Engineer: The target is a response regulator transcription factor from Actinomycetes, and the binder is a nanobody.
Target sequence: MLDFRGKKALVIEDDDDIRGLLEIVLSQMGFSVTSLATGRAGLESARSARPDLITLDIGLPDINGVAVLRELRIFHDGKVVMLSARGRQGDIDSAMAAGADAYILKPFRAISLKEELAEIIRR
Starting nanobody: EVQLQASGGGLVQAGGSLRLSCAASGSTVRRYVMAWYRQSPGKERELVAKSFRDLTYYADSVKGRFTISNDAAKNTVDLQMNSLKPEDTAVYYCNADLTGKEVPPGEDPNVWGQGTQVTVSS

Backbone model:
């Protein structure tokens, strides 16, 4: 339905299951997808590739995802969507204050994720 | 160490079918995104299909004609190719994307099988 051909997505997610799901879902949406498992690799990739969409997990093995977001916002003004199992309003508010464009709770289903991501990217 | 072995290529007439199979070592198929790529002479390798668990993605040029499937118990990924066209002629490669904590940053996470030739005659 939605077609993001010509657009680049960067997935920063250390969980093999979630990273694999995001790879396929974003590919189905038309994105050229790069998937990385650490915050540092994600920051390096974002600097060079200038992705149109970044999906960023909070629970990364090397750097807290909110801290990664703060570093991203020094140089990156594209869409950044946080992914997290942390659903408390304070956690959501903190990520949004740091510059996230949206916050999506885990677990999620592929079809609803596509719809949410497409809506966020259109803004 | 992950190893991939692709098989099933051959010569087929246009409109025909072939099934490619990729056998992987270890528990690769359940854990990683698996893919089939193809390369025609003088062209860059192009993505044909990806799979992860029950999710699949297909390039526009093959959608509706090819089906990727995986079997985690057998650790295999197959590509069923129907309604073949001469334009599908290529060397087909199986791929595993080993992105994860075990692959050092900056290193290429892709593992490739040997190619298998598919030739579609008109």
């Amino acid at each position: 339905m939605l077609d993001f051909r010509g657009k680049k997505a960067l997935v920063i997610e250390d969980d093999d299951d979630i990273r694999g799901l995001l790879e396929i879902v974003l590919s189905q949406m038309g994105f050229s997808v790069t998937s990385l498992a650490t915050g540092r690799a994600g920051l390096e990739s974002a600097r060079s590739a200038r992705p149109d969409l970044i999906t960023l997990d909070i629970g990364l093995p090397d750097i807290n995802g909110v801290a990664v977001l703060r570093e991203l916002r020094i140089f990156h003004d594209g869409k950044v969507v946080m992914l997290s199992a942390r659903g408390r309003q304070g956690d959501i508010d903190s990520a949004m204050a740091a510059g996230a464009d949206a916050y999506i709770l885990k677990p999620f289903r592929a079809i609803s994720l596509k719809e949410e991501l497409a809506e966020i990217i259109r803004r | 160490e992950v190893q991939l072995q692709a098989s099933g290529g051959g010569l087929v007439q246009a409109g025909g079918s072939l099934r490619l199979s990729c056998a992987a070592s270890g528990s690769t198929v359940r854990r990683y995104v698996m893919a089939w790529y193809r390369q025609s002479p003088g062209k860059e390798r192009e993505l044909v299909a990806k799979s992860f668990r029950d999710l699949t993605y297909y390039a526009d040029s093959v959608k509706g004609r090819f089906t990727i499937s995986n079997d985690a118990a057998k650790n295999t990924v197959d590509l069923q190719m129907n309604s073949l066209k001469p334009e599908d002629t290529a060397v087909y490669y199986c791929n595993a994307d080993l992105t994860g904590k075990e692959v050092p940053p900056g290193e290429d996470p892709n593992v490739w099988g040997q190619g298998t030739q598919v030739t579609v005659s008109s």
Every structure and every verdict on binding here comes from computation, not from a laboratory measurement. The first variant is V33S, in the nanobody's CDR1. The old valine packs against the target's E23. With V33S, is predicted binding to the target tightened or loosened?

Analyst: Loosened, by the look of it, and by a large margin in the predictions, so the starting design remains the running best. The model no longer places S33 reliably, so no new contacts can be read. A likely reason is that serine is smaller and more polar, and gives up the greasy surface valine offered.

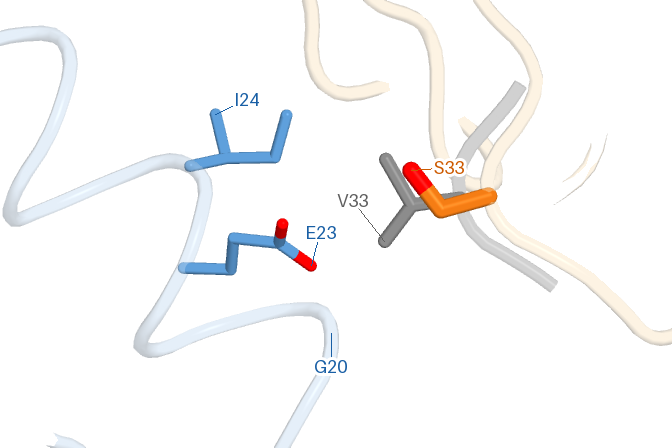
Close-up of V33S, with the old side chain in gray, the new one in orange and the target's G20, E23 and I24 in blue. Here and below, any dashes link polar atoms that lie close in one sampled model; only those that persist from model to model count as bonds in the text.

Engineer: Next is R53E + Y57E, both in CDR2. The binder's R53 forms a salt bridge with the target's D17, while Y57 packs on the target's S27 and Q28. Would one anticipate this variant to bind the target less well than the running best?

Analyst: Yes, much weaker binding is predicted, and neither substitution is kept. Neither glutamate gets a trustworthy position in the model. R53E probably hurts by setting a negative charge where a positive one faced D17, but the two changes came together, so their shares can't be separated.

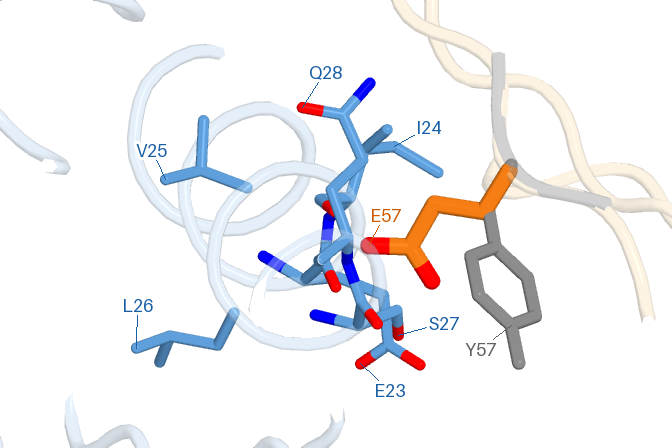
Close-up of Y57E, laid onto the earlier design's pose, with the target's E23, I24, V25, L26, S27 and Q28.

Engineer: Now S51E + G100E. S51, in CDR2, only grazes the target's I24. G100, in CDR3, lies lightly against the target's D16, R19 and A37. Is this variant worth synthesizing if my goal is tighter binding?

Analyst: No, it probably binds far worse, going by the predictions, and the running best is unchanged. The model gives no reliable placement for either new side chain. One inference is that extra negative charge suits this site poorly, since the target already presents acids such as D16 and E23. Which glutamate does more harm is unknown.

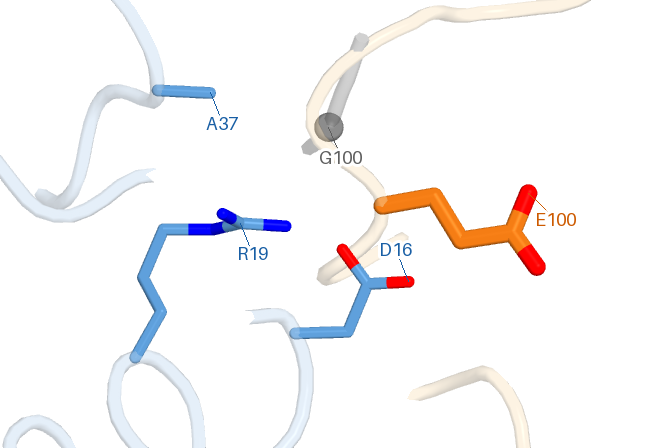
Close-up of G100E, with the target's D16, R19 and A37.

Engineer: What happens to predicted binding if we go with R31N + L55S? R31, in CDR1, has a salt bridge with the target's D16, and L55, in CDR2, packs on the target's L21 and I24.

Analyst: Binding gets much weaker in the predictions, so both original residues stay. Neither N31 nor S55 is positioned dependably. Asparagine has no charge to offer D16, and serine has little greasy surface for L21 and I24, so either loss could contribute. The pair doesn't say which matters more.

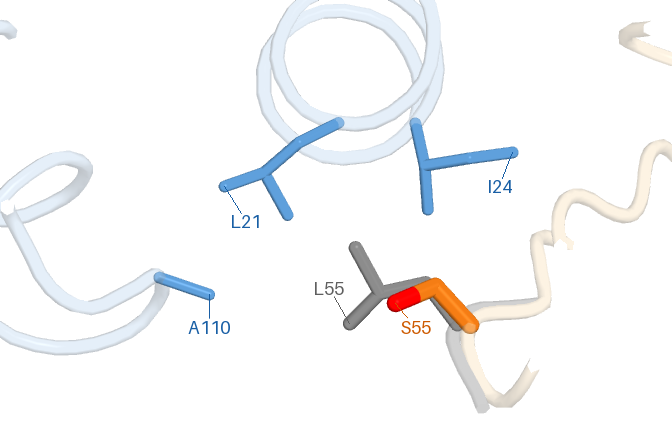
Close-up of L55S, with the target's L21, I24 and A110.

Engineer: Then S51R + K101Y. S51 is the CDR2 residue that grazes the target's I24, and K101, in CDR3, sits loosely near the target's D14. With both changed, is predicted binding tightened or loosened?

Analyst: Loosened, by the look of it, though the predicted drop is less severe than those before. The running best stands. R51 still only brushes I24, and Y101 has no lasting contact with the target. Losing a positive charge near D14 may be part of the cause, but S51R can't be ruled out.

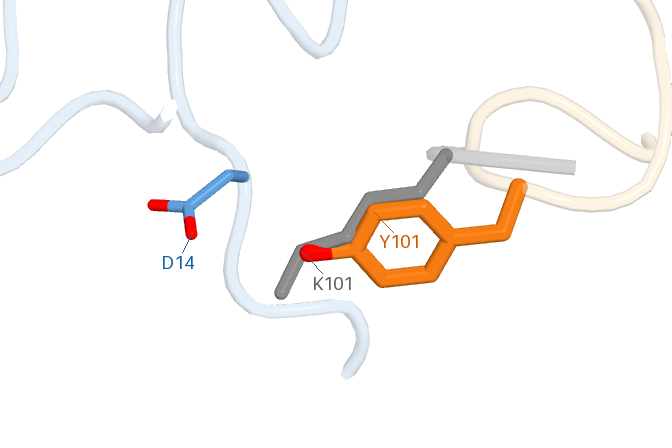
Close-up of K101Y, with the target's D14.

Engineer: K50W changes one CDR2 residue. K50 makes a salt bridge with the target's E23, packs on I24 and hydrogen-bonds to S27. Would one anticipate the K50W variant to bind the target less well than the running best?

Analyst: Yes, far weaker binding is predicted, and K50 is retained. The model can't settle on a position for W50. Tryptophan is large and uncharged, so it can't replace the salt bridge with E23, which is the likeliest reason for the loss.

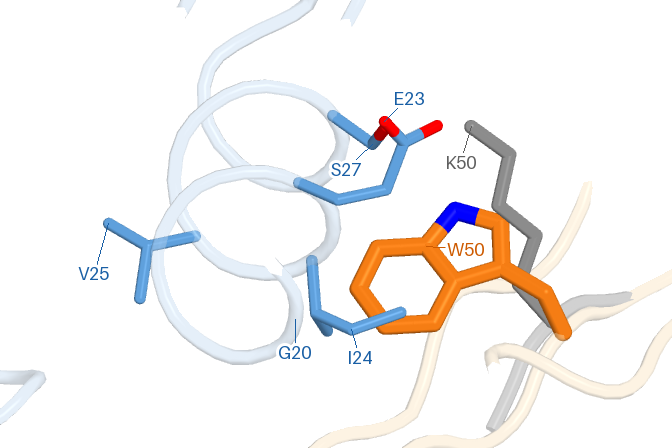
Close-up of K50W, laid onto the earlier design's pose, with the target's G20, E23, I24, V25 and S27.

Engineer: What about keeping the charge, with K50R + G100T? K50 has the contacts just described, and G100 rests lightly near the target's D16, R19 and A37. Is this variant worth synthesizing if my goal is tighter binding?

Analyst: No, it probably binds much worse, on the predictions, and the running best doesn't move. Yet R50 keeps the salt bridge with E23 and the hydrogen bond to S27, losing only the packing on I24. T100 still touches R19 and A37 lightly. Elsewhere, the binder's T99 gains a hydrogen bond to the backbone of the target's S35, and K101 packs on the target's P61. These contacts don't explain so large a drop, and the pair leaves open which substitution causes it.

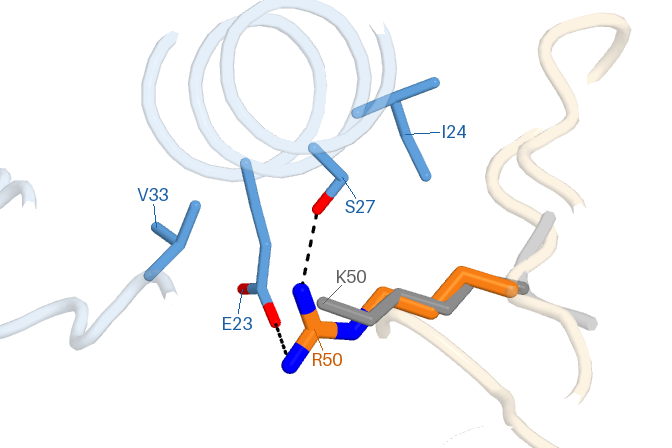
Close-up of K50R, with the target's E23, I24, S27 and V33.

Engineer: Back to the nanobody's position 33, where valine packs on the target's E23. What happens to predicted binding if we go with V33H?

Analyst: Binding gets far weaker in the predictions, so valine stays. H33 has no dependable placement. Histidine is larger than valine where serine was smaller, but both are more polar, which suggests that this spot favors a greasy side chain.

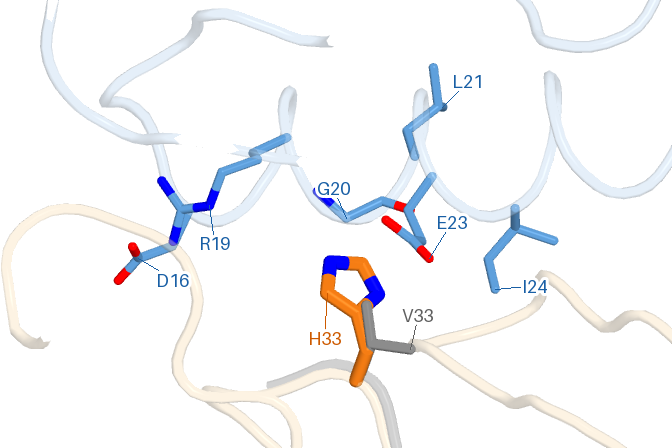
Close-up of V33H, laid onto the earlier design's pose, with the target's D16, R19, G20, L21, E23 and I24.

Engineer: K101R swaps one positive CDR3 residue for another. K101 sits loosely near the target's D14. With K101R, is predicted binding tightened or loosened?

Analyst: Seemingly neither; the prediction is about level, and the running best keeps K101. R101 does form a salt bridge with D14, but that brings no predicted gain. Since both side chains carry a positive charge, the exchange may simply be too conservative to matter.

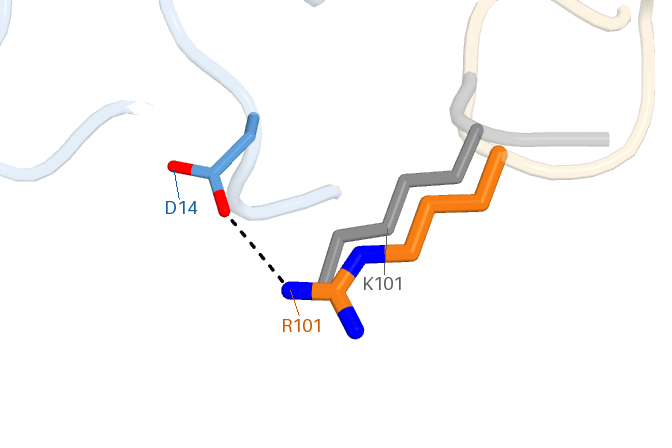
Close-up of K101R, with the target's D14.

Engineer: Y57G removes the whole CDR2 side chain that packs on the target's S27 and Q28. Would one anticipate this variant to bind the target less well than the running best?

Analyst: Yes, much weaker binding is predicted, and Y57 is kept. G57 only skims the target's I24 and Q28. Glycine has no side chain with which to cover S27 and Q28, and that lost surface is the probable reason.

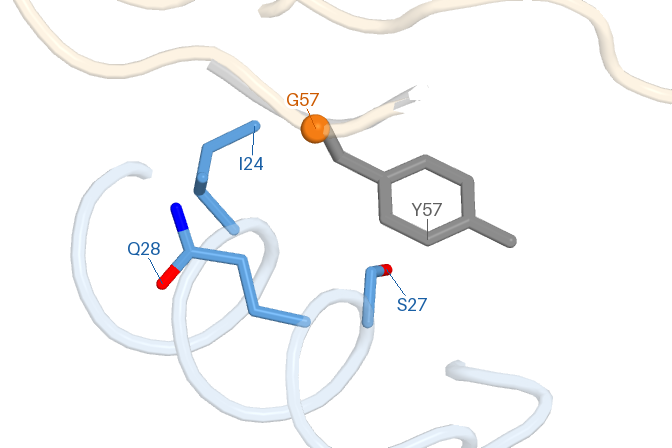
Close-up of Y57G, with the target's I24, S27 and Q28.

Engineer: One more at position 33 in CDR1: V33G, again replacing the valine that packs on the target's E23. Is it worth synthesizing if my goal is tighter binding?

Analyst: No, it probably binds far worse, by the predictions, and the running best still carries V33. G33 isn't placed with any certainty. Glycine offers no greasy side chain at all, so it fits the same inference as serine and histidine.

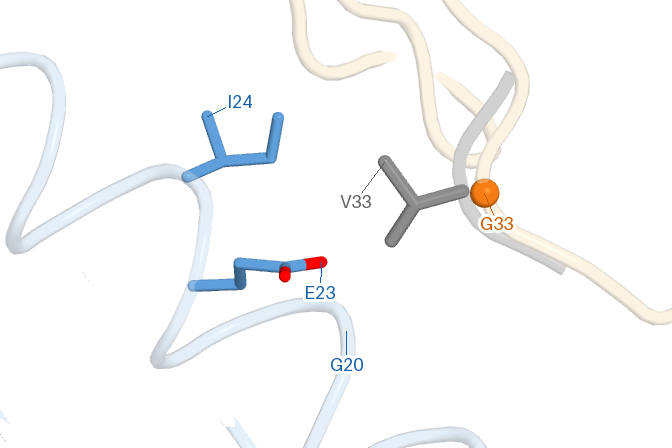
Close-up of V33G, with the target's G20, E23 and I24.

Engineer: Now L98I + T99G, neighbors in CDR3. L98 has no lasting contact with the target. T99 makes a hydrogen bond to the target's R19 through its own backbone, and packs on R19 and L36. What happens to predicted binding if we go with both?

Analyst: It improves in the predictions, and the variant becomes the running best, so I98 and G99 are carried forward. I98 still lacks a lasting contact. G99 gives up the R19 and L36 contacts, but forms a backbone-to-backbone hydrogen bond with the target's A37. Further along CDR3, P105 now packs on the target's E44 and P109 on its L36. Glycine's small size may let the loop settle differently, though the credit can't be divided between the two substitutions.

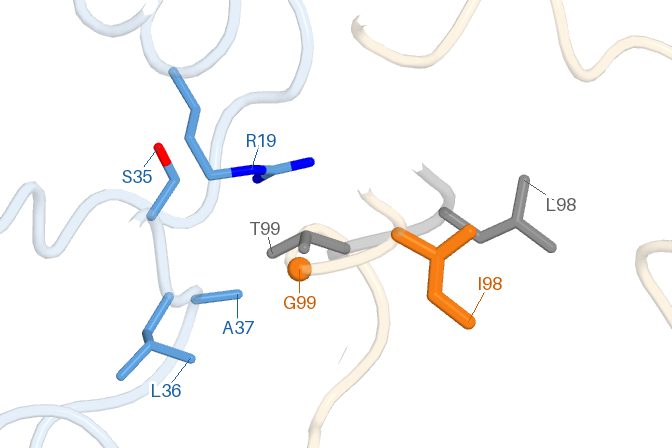
Close-up of L98I + T99G, with the target's R19, S35, L36 and A37.

Engineer: On that new background, E102G. E102, in CDR3, packs on the target's T38. With E102G, is predicted binding tightened or loosened?

Analyst: Tightened, by the look of it, so E102G joins the running best. G102 itself has no steady contact with the target. Elsewhere, the binder's Y32 gains packing on D16, K50 on E23 and F52 on L21, while L55 loses L21 and P105 loses E44. One plausible reason is that removing a negative charge eases the approach to an acid-rich surface.

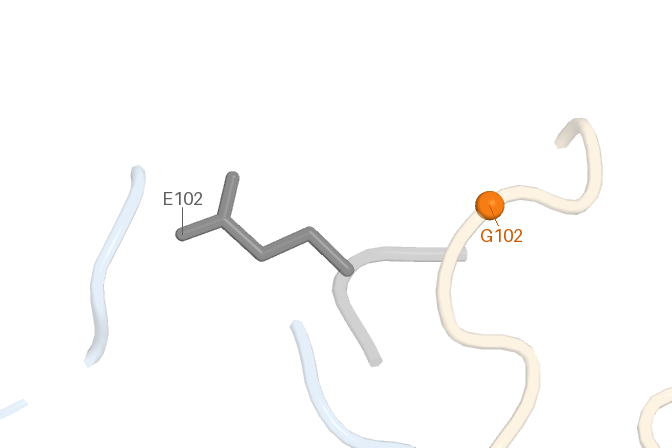
Close-up of E102G, with the old binder laid onto the new pose and no target residue near enough to be drawn.

Engineer: P109L is also in CDR3, where P109 packs on the target's L36. Would one anticipate this variant to bind the target less well than the running best?

Analyst: Yes, weaker binding is predicted, and P109 stays. L109 still packs on L36, so that contact isn't what is lost. Instead, the binder's P105 no longer packs on the target's R40 and A41. Leucine is more flexible than proline, which may disturb the loop, but that is only an inference.

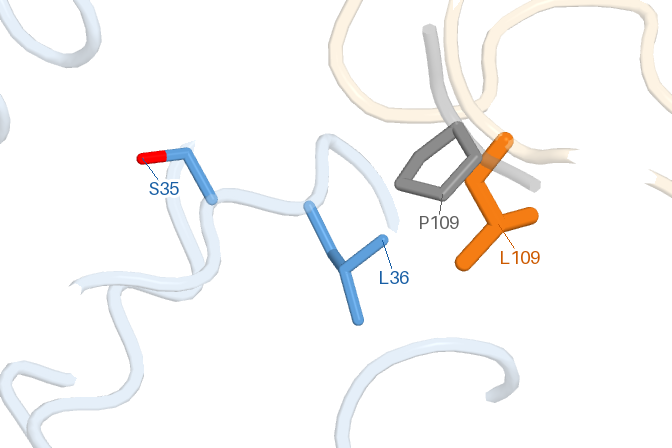
Close-up of P109L, with the target's S35 and L36.

Engineer: And Y57M, at the CDR2 position that packs on the target's S27 and Q28? Is it worth synthesizing if my goal is tighter binding?

Analyst: Probably not; predicted binding looks unchanged, and the running best keeps Y57. M57 still packs on S27 and Q28, and K50 also gains packing on S27. Beside the failure of Y57G, this suggests that a sizeable side chain matters here more than an aromatic ring.

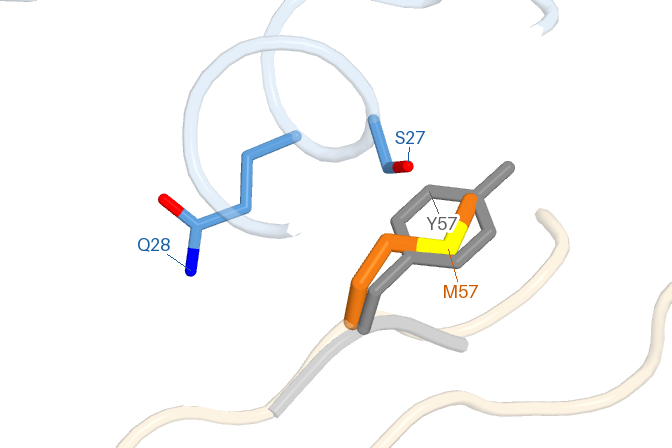
Close-up of Y57M, with the target's S27 and Q28.

Engineer: Which design comes out best overall?

Analyst: The one carrying L98I + T99G + E102G, predicted to bind far better than the starting nanobody.
Best design: EVQLQASGGGLVQAGGSLRLSCAASGSTVRRYVMAWYRQSPGKERELVAKSFRDLTYYADSVKGRFTISNDAAKNTVDLQMNSLKPEDTAVYYCNADIGGKGVPPGEDPNVWGQGTQVTVSS

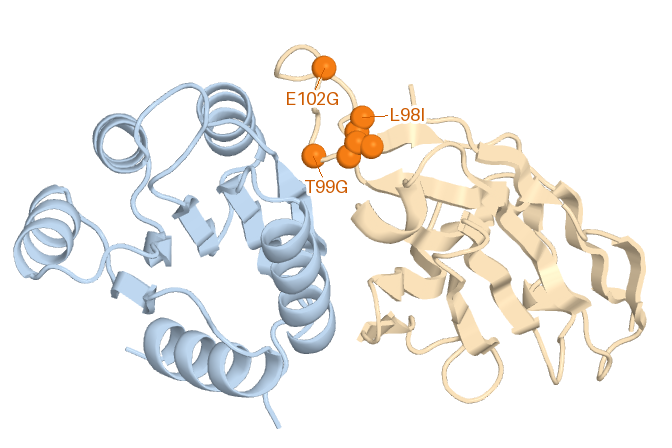
The whole final complex, with the target in pale blue, the binder in pale orange and the side chains that differ from the start as orange spheres.

Engineer: So what does this target want from a binder?

Analyst: The predictions favor positive charge facing the target's acids. K50 meets E23, and tryptophan fails there; arginine also fared badly, but only alongside G100T. R31 meets D16 and R53 meets D17, though each was changed only as part of a pair. At position 101, lysine and arginine look equivalent.

Between those charges, the site favors greasy or bulky side chains. Keep valine at 33, since serine, histidine and glycine all look much worse. Position 57 needs bulk, and either tyrosine or methionine serves. L55 probably helps through I24, but its only test was paired with R31N.

In CDR3, the predictions favor isoleucine and glycine together at 98 and 99, glycine at 102 and proline at 109. Avoid adding acids on the binder's side: both pairs that did so look far worse, and removing E102 looks helpful. Avoid, too, trimming the side chains at 33 and 57 down to glycine. And don't judge a variant by one contact, because K101R gains a salt bridge without any predicted benefit.